Antibody Fv variants against a RelE/StbE family toxin

The target was an addiction module toxin of the RelE/StbE family, from the Terrabacteria group.

Target sequence: MHKLRINPMATEDLIEIRDYIMKELENPTAAVNVVRKIIESYEQLKEFPMLGVDLSTKVNVQTDFRYLVSGSYIVFYQADNESVSIYRILYARRDYLKILFPNEVDID

Starting Fv, numbered sequentially along each chain: VH: QVQLVQSGAEVKKPGSSVKVSCKASGYTFTSYSMSWVRQAPGQGLEWIGGILTVLGEPNYNAKFQGRVTITVDKSTTTAYMELSSLRSEDTAVYFCARYLPYISEGGMDVWGQGTTVTVSS VL: DIQMTQSPSSLSASVGDRVTITCKASQSIGKFLAWYQQKPGKAPKFLIYAASSLESGVPDRFSGSGSGTDFTLTISSLQPEDFATYFCQQSVFEPTTFGQGTKLEIK

Modelled complex:
């Protein structure tokens, strides 16, 4: 099994998702359930690090990111021979390409 | 001048498939996701599924999982919805609609004209 | 799935009347409710987002309110072109879901 590493920015993304659903949607039960489902989805990567899709096949940017879709959220990660690193967890309708690649001109 | 133009009406036999197209124009196609919604005669609106136009990743209402395939062609700015194993209860008007990209402004702001699909023996 | 329940299912009203349609969500959706108008043979028309914000070009006789689970669409002085079916939609949880519709008919 690969070692699962969570980038601090991804931890902040999960907190933001929980807080948004709990506070702005006024739905604490959904907040817990959504966060649990996201965590369960990327925990699979310990056994199946290549389960996600290679992002480089989908965009015009050279990248080694992979992604999983979990409900309305996308988990962006990288994998090597020993570990899986969860990089960001972003809302699927957000402009996540600008968040991931802020210096790219061609994504405009 | 934002437009979604759908393919024409179809008459189908039970057990067959239908593929409806939705051509988008007048806006940046990859800035919005695309949804498919149907309406049976005299009935309400039912979400079938949608697609992230940048990544080509569909999501489906569980009711249709296994029978529906949603795709996009970014080069022609066209979305497609294919429904298989048709039954008479699939008789409906099928709409494409673009979905606003901001959670705080969520909704389907532009709709196609609708495609009538009739399933009869 | 979040169930959206509209009341009434239909109503009859006269030009100039004030009408109110309600929509109830089975769990809280905050303010993130949309309203649509649909005339026979036409696609739905987007009216209101975020419970109370009017889409561009929508007459100001339309207004929306509510948060959490209970929402209201109000037409302050009904016009002939307002006779249609109205739908609410929750826009934040997958699958996105619609109310069953409220048919507004001329009396």
């Amino acid at each position: 099994m690969h070692k699962l590493r969570i980038n601090p920015m991804a931890t902040e993304d999960l907190i933001e998702i929980r807080d948004y659903i709990m506070k702005e949607l006024e739905n604490p039960t959904a907040a817990v359930n959504v966060v649990r489902k996201i965590i369960e989805s990327y925990e699979q990567l310990k056994e199946f690090p290549m389960l996600g899709v290679d992002l480089s096949t989908k965009v015009n940017v050279q990248t080694d990111f992979r992604y999983l879709v979990s409900g309305s959220y996308i988990v962006f990660y990288q994998a090597d021979n020993e570990s899986v690193s969860i990089y960001r967890i972003l809302y699927a309708r957000r402009d996540y390409l600008k968040i991931l690649f802020p210096n790219e001109v061609d994504i405009d | 001048q934002v437009q979604l133009v759908q393919s024409g009406a179809e008459v189908k036999k039970p057990g067959s498939s239908v593929k409806v197209s939705c051509k988008a124009s007048g806006y940046t196609f990859t800035s919005y996701s695309m949804s498919w919604v149907r309406q049976a005669p005299g009935q309400g609106l039912e979400w079938i599924g949608g697609i992230l136009t940048v990544l080509g990743e569909p999501n489906y209402n569980a009711k249709f999982q296994g029978r529906v395939t949603i795709t996009v062609d970014k080069s022609t700015t066209t979305a497609y919805m294919e429904l298989s194993s048709l039954r008479s209860e699939d008789t409906a008007v099928y709409f494409c609609a673009r979905y606003l990209p901001y959670i705080s402004e969520g909704g389907m702001d532009v709709w196609g004209q609708g495609t009538t699909v009739t399933v009869s023996s | 799935d979040i169930q959206m329940t509209q009341s009434p299912s239909s109503l009859s009203a006269s030009v100039g009347d004030r009408v109110t349609i309600t929509c109830k969500a089975s769990q809280s959706i905050g303010k993130f409710l949309a309203w649509y108008q649909q005339k026979p043979g036409k696609a739905p028309k987007f009216l209101i987002y975020a419970a109370s914000s009017l889409e561009s070009g929508v007459p100001d006789r339309f207004s929306g309110s509510g948060s959490g689970t209970d929402f209201t669409l109000t037409i302050s002085s009904l016009q002939p072109e307002d006779f249609a079916t109205y739908f609410c939609q929750q826009s934040v949880f997958e699958p996105t879901t619609f109310g069953q519709g409220t048919k507004l008919e001329i009396k």

Every structure and binding effect described here was computed, not measured.

Round 1. Heavy V54L and light P95T were made together. Heavy V54 had rested against target L97, while light P95 had no lasting contact. With these changes, predicted affinity rose sharply, and the variant became the working design. Heavy L54 reached target Y96 as well as L97, and light T95 stayed off the target. Light S67 and the light F93 backbone gained hydrogen bonds to target E26 and S72, respectively. The longer leucine plausibly covered a hydrophobic patch better, but neither change was tested alone.

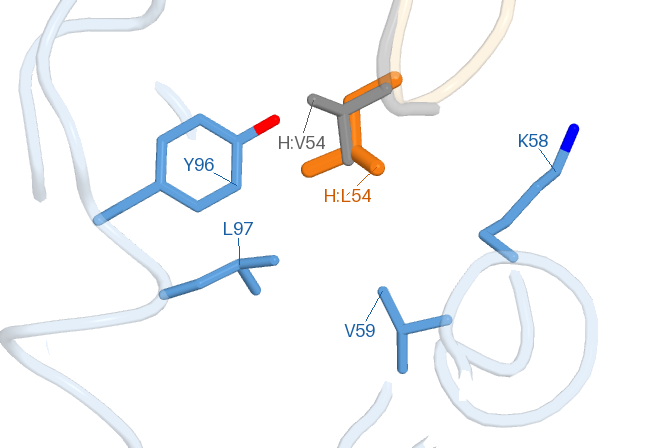
Heavy V54L near target K58, V59, Y96 and L97, with the old side chain gray, the new one orange and target residues blue. These views use one predicted model apiece and draw its polar contacts as dashes; only those that persist from model to model count as bonds in the text.

Round 2. Light K31Y replaced a CDR-L1 lysine that only grazed target E24. The complex was predicted to form far less readily, and the change was dropped. Tyrosine also just brushed E24, and light S67 lost its hydrogen bond to target E26. A positive charge may have suited these two acidic residues, although the direct contacts explained little.

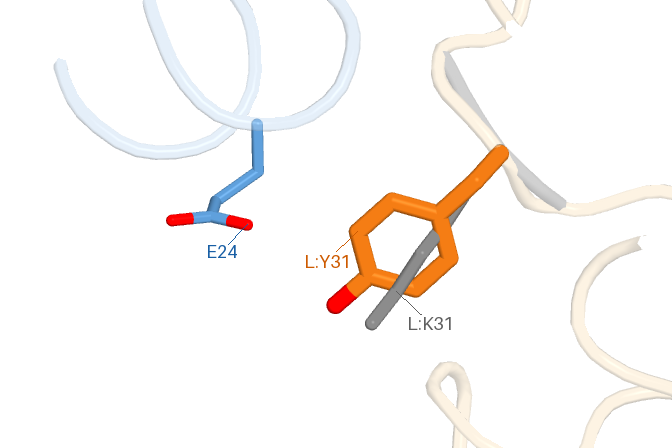
Light K31Y beside target E24.

Round 3. Heavy E57M replaced a CDR-H2 glutamate that hydrogen-bonded to target Y67 and lay against Y67 and V69. Following this change, the Fv was expected to bind much less tightly, so glutamate stayed. No reliable bound structure emerged. Methionine could not reproduce the carboxylate's hydrogen bonding, which was a possible cause.

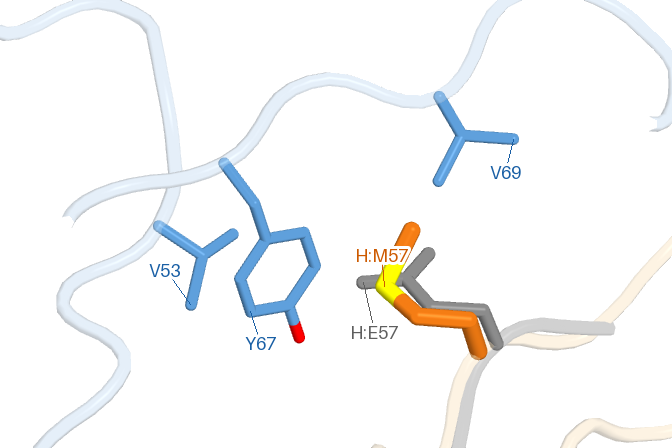
Heavy E57M with target V53, Y67 and V69.

Round 4. Light F32V shrank a CDR-L1 residue whose ring lay against target E24 and L25. In this variant, predicted recognition of the target was better, and it became the working design. Valine kept the L25 contact, while heavy S33 gained packing with target R93, light S28 with target E26, and light F93 with target I21. Removing the ring may have let the surrounding loops settle closer.

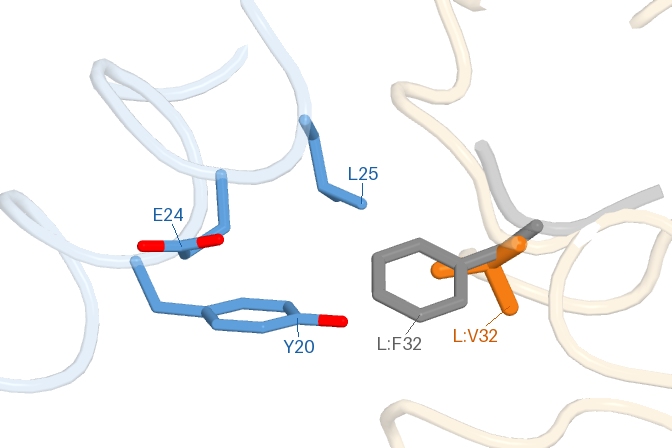
Light F32V with target Y20, E24 and L25.

Round 5. Light F93M altered a CDR-L3 residue that touched target I21, L25, A30 and V34 and bonded to S72 through its backbone. With methionine in place, the Fv roughly matched the working design in predicted binding, and the change was not kept. Only the A30 and S72 contacts survived at this position, and light S67 and S91 lost hydrogen bonds to the target. New ones, from heavy S33 to target R93 and from heavy I103 and S104 to target Y20, may have compensated.

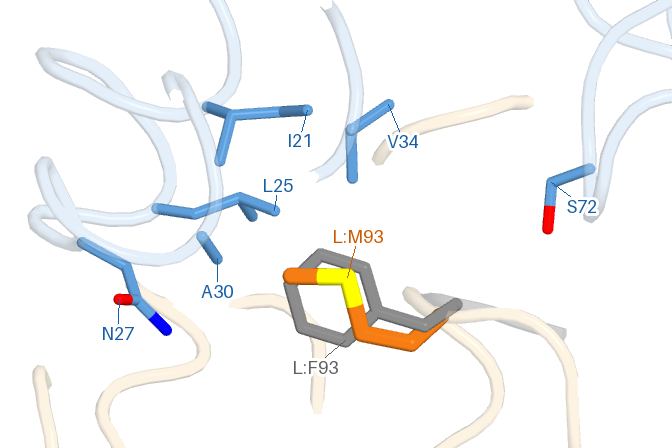
Light F93M among target I21, L25, A30, V34 and S72.

Round 6. Heavy L52I moved the branch point of a CDR-H2 side chain touching target A92. The variant was predicted to bind about as tightly as the working design, which stayed as it was. Isoleucine met the same alanine, suggesting that either aliphatic shape served this small contact.

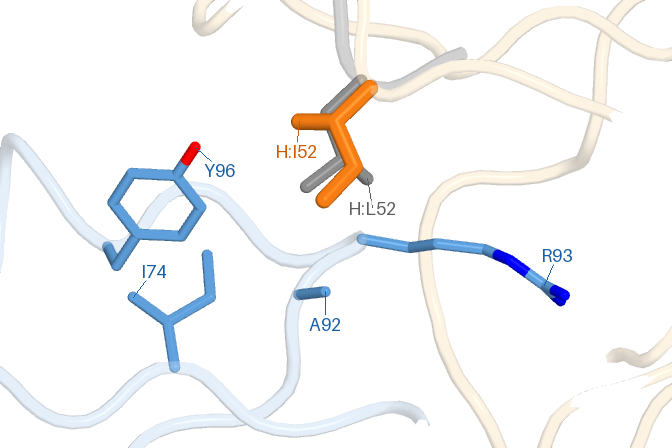
Heavy L52I near target I74, A92, R93 and Y96.

Round 7. Light E94Y replaced a CDR-L3 glutamate that sat against target G71 and made a backbone hydrogen bond to S72. Modelled affinity fell, and the change was set aside. Tyrosine kept the G71 contact but lost the S72 bond, while target R93 traded a hydrogen bond with light S91 for one with heavy S33. The ring may have displaced the loop backbone, or the missing charge may have mattered.

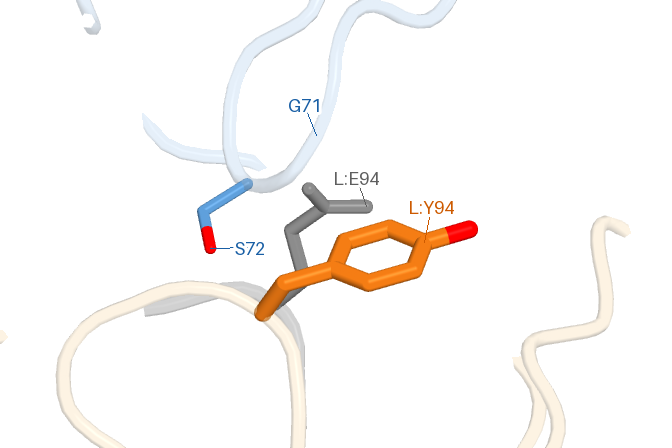
Light E94Y beside target G71 and S72.

Round 8. Heavy I103Y put a ring at a CDR-H3 position touching target Y20 and Y91. The complex was expected to form about as readily as before, and the change was not adopted. Tyrosine contacted the same pair, and light S91 lost its backbone bond to target R93. The extra bulk apparently offered no net benefit.

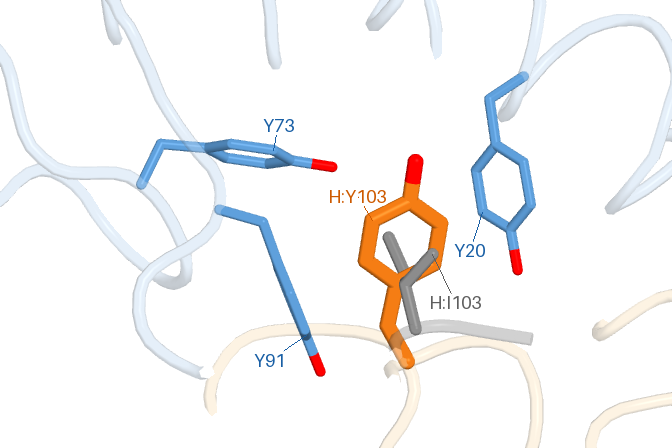
Heavy I103Y with target Y20, Y73 and Y91.

Round 9. Light V92I added one carbon to a CDR-L3 residue resting on target L25. Afterward, the Fv was predicted to bind about as tightly as the working design, so valine remained. Isoleucine still touched L25, but light V32 no longer did, and light F93 lost target V34. The larger residue may simply have taken room from its neighbors.

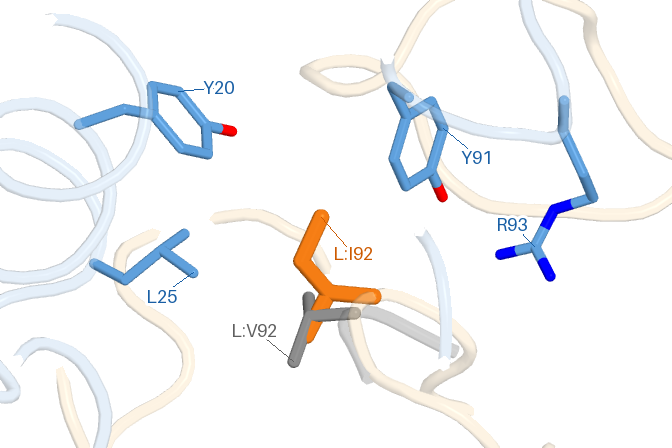
Light V92I near target Y20, L25, Y91 and R93.

Round 10. Light S91Q and light E94I were paired in CDR-L3. The original residues made backbone hydrogen bonds to target R93 and S72, respectively, and the glutamate also touched target G71. Computed recognition was far poorer, and both changes were discarded. The variant could not be placed on the target with confidence. A distorted loop was one possible reason, but either change could have been responsible.

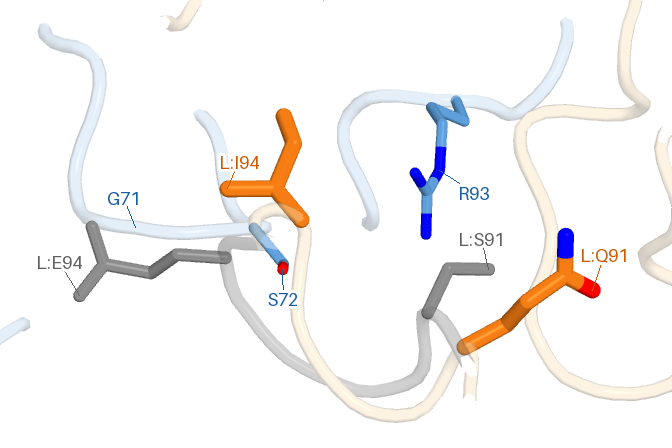
Light S91Q and E94I overlaid on the earlier design's pose, with target G71, S72 and R93.

Round 11. Heavy L55F and heavy E57L were combined in CDR-H2. Heavy L55 had contacted target K58, Y67 and Y96, with a backbone bond to K58, while heavy E57 touched target V69 and hydrogen-bonded to Y67. With both in place, the Fv fell far short of the working design in predicted binding and was not kept. Phenylalanine retained the old contacts and added target L55, I74 and F76, whereas heavy L57 held only V69. The lost Y67 bond may have outweighed the added packing, consistent with round 3, though crowding by the ring could not be excluded.

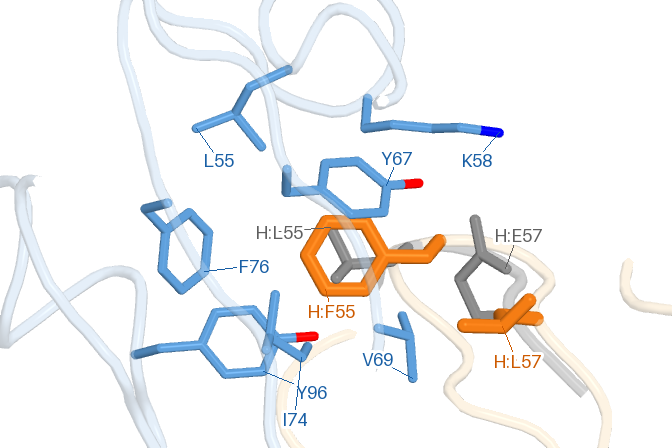
Heavy L55F and E57L with target L55, K58, Y67, V69, I74, F76 and Y96.

Round 12. Light F93K put a charge where the ring had met target I21, L25, A30 and V34. Predicted affinity dropped steeply, and phenylalanine stayed. There was no trustworthy bound arrangement to inspect. Since methionine had been tolerated, the likely problem was burying a charge against this nonpolar patch.

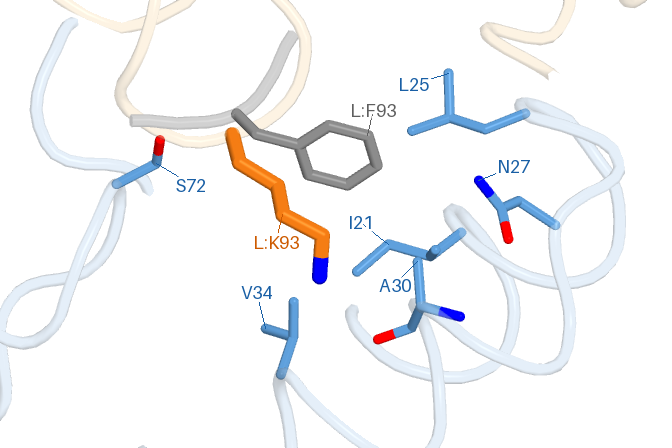
Light F93K overlaid on the earlier design's pose, with target I21, L25, A30, V34 and S72.

Round 13. Heavy S33E introduced an acid at a CDR-H1 position touching target R93. The modelled complex formed about as readily as before, and the change was left out. Glutamate made a salt bridge with R93, but the cost of stripping water from both charges may have cancelled the attraction.

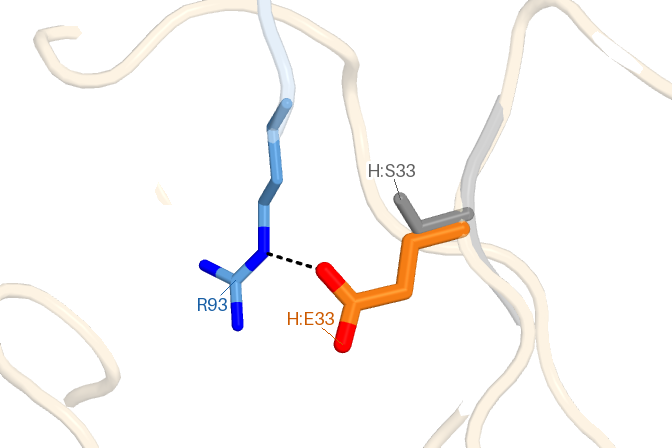
Heavy S33E beside target R93.

Round 14. Light G30A added a methyl group to a CDR-L1 glycine whose backbone hydrogen-bonded to that of target L25. Following the change, predicted binding was much weaker, so glycine was retained. Alanine touched L25 but lost the bond, and the contacts of heavy S33 with target R93, light S67 with target E26 and light F93 with target V34 disappeared too. This close backbone approach probably left no room for a side chain.

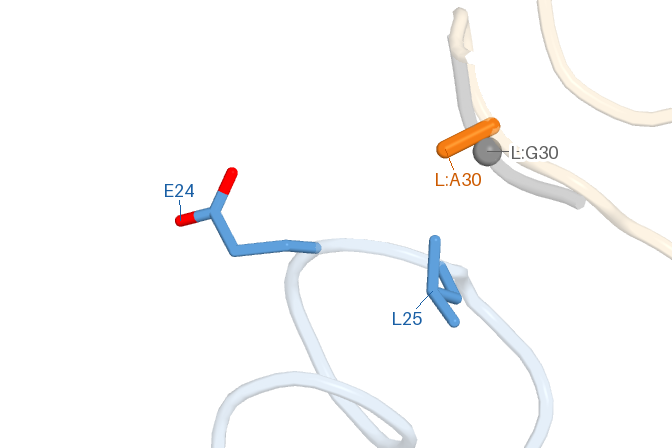
Light G30A with target E24 and L25.

Round 15. Heavy L55E accompanied light F93L. The heavy leucine had lain against target K58, Y67 and Y96, and the light phenylalanine against target I21, L25, A30 and V34. Recognition was predicted to be far poorer, and neither change was carried forward. The binding geometry was too uncertain to give contacts. Charge in a largely hydrophobic site was a plausible cause, though the smaller light-chain residue could also have contributed.

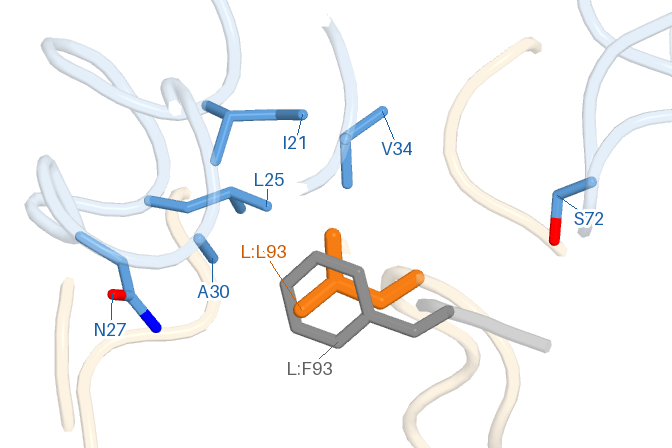
Light F93L among target I21, L25, A30, V34 and S72.

Round 16. Heavy L55W and light V92M enlarged two residues, the first touching target K58, Y67 and Y96 and the second target L25. With them in place, the Fv greatly underperformed the working design in predicted binding, and both were dropped. No dependable complex was obtained. Tryptophan may have been too large for its site, but its effect could not be separated from methionine's.

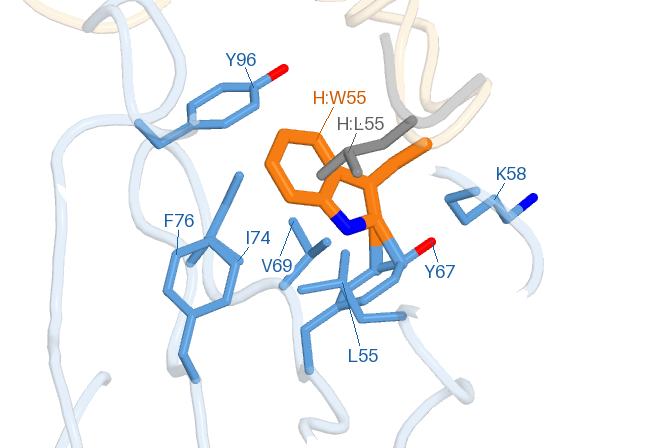
Heavy L55W with target L55, K58, Y67, V69, I74, F76 and Y96.

Round 17. Light S28P replaced a CDR-L1 serine that touched target E26, hydrogen-bonded to the backbone of L25 and E26, and bonded to N27 through its own backbone. The variant was expected to bind about as tightly as the working design and was not adopted. Proline kept the N27 bond and rested against E26 and N27. That packing, or a stiffer loop, may have offset the lost hydroxyl.

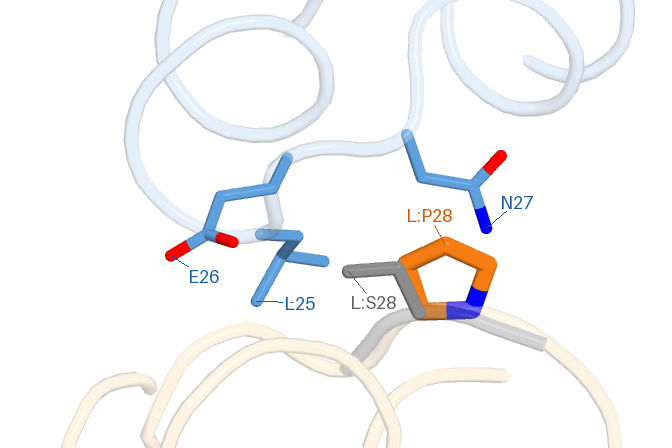
Light S28P beside target L25, E26 and N27.

Round 18. Heavy I103P replaced the CDR-H3 isoleucine lying against target Y20 and Y91. Through this change, predicted affinity rose, and the variant became the working design. Proline made no lasting contact itself. However, heavy Y102 now met target Y91 and formed a backbone-to-backbone bond with R93, and heavy E105 hydrogen-bonded to target Y20, while heavy S33 lost its R93 contact. Proline probably favored a loop shape that presented its neighbors better.

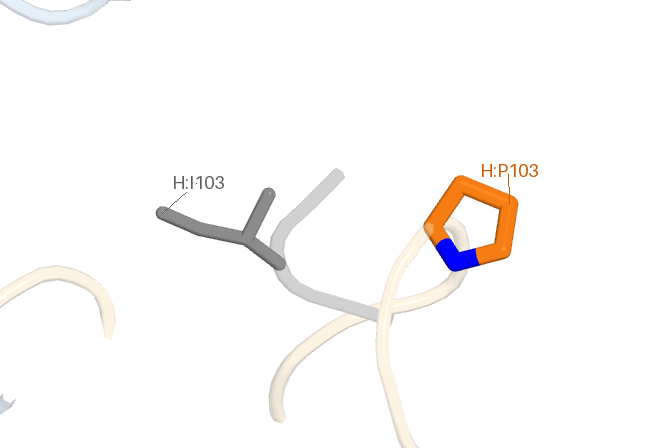
Heavy I103P, with the old binder overlaid on the new pose and no target residue near enough to draw.

The best design overall carried heavy V54L and I103P with light F32V and P95T, and was predicted to bind far better than the starting Fv.

Final sequence: VH: QVQLVQSGAEVKKPGSSVKVSCKASGYTFTSYSMSWVRQAPGQGLEWIGGILTLLGEPNYNAKFQGRVTITVDKSTTTAYMELSSLRSEDTAVYFCARYLPYPSEGGMDVWGQGTTVTVSS VL: DIQMTQSPSSLSASVGDRVTITCKASQSIGKVLAWYQQKPGKAPKFLIYAASSLESGVPDRFSGSGSGTDFTLTISSLQPEDFATYFCQQSVFETTTFGQGTKLEIK

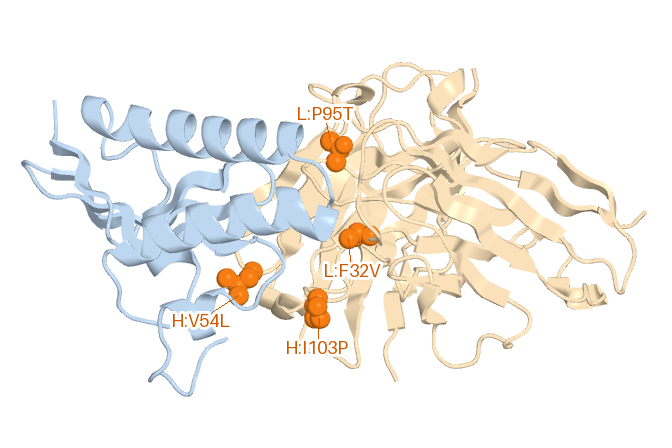
The whole final complex, with the target pale blue, the binder pale orange and side chains that differ from the start as orange spheres.

On the heavy chain, the predictions favored medium-sized aliphatic residues in CDR-H2: leucine at 54 against target Y96 and L97, leucine at 55 against target K58, Y67 and Y96, and leucine or isoleucine at 52. Beside them, they favored a glutamate at 57 that could hydrogen-bond to target Y67. In CDR-H3 they preferred proline at 103, with its neighbors engaging target Y20, Y91 and R93.

On the light chain, they favored a close fit around target L25: glycine at 30, lysine at 31, valine over phenylalanine at 32, valine or isoleucine at 92, and phenylalanine or methionine at 93. Glutamate was preferred at 94, where it formed a salt bridge with target K37 in the final model.

The changes to avoid, by these predictions, were a side chain at light 30, tyrosine at light 31 or 94, lysine at light 93 and a nonpolar residue at heavy 57. Aromatic or acidic residues at heavy 55 were also suspect, although they were tried only alongside other changes. An added salt bridge or extra packing did not guarantee better predicted binding.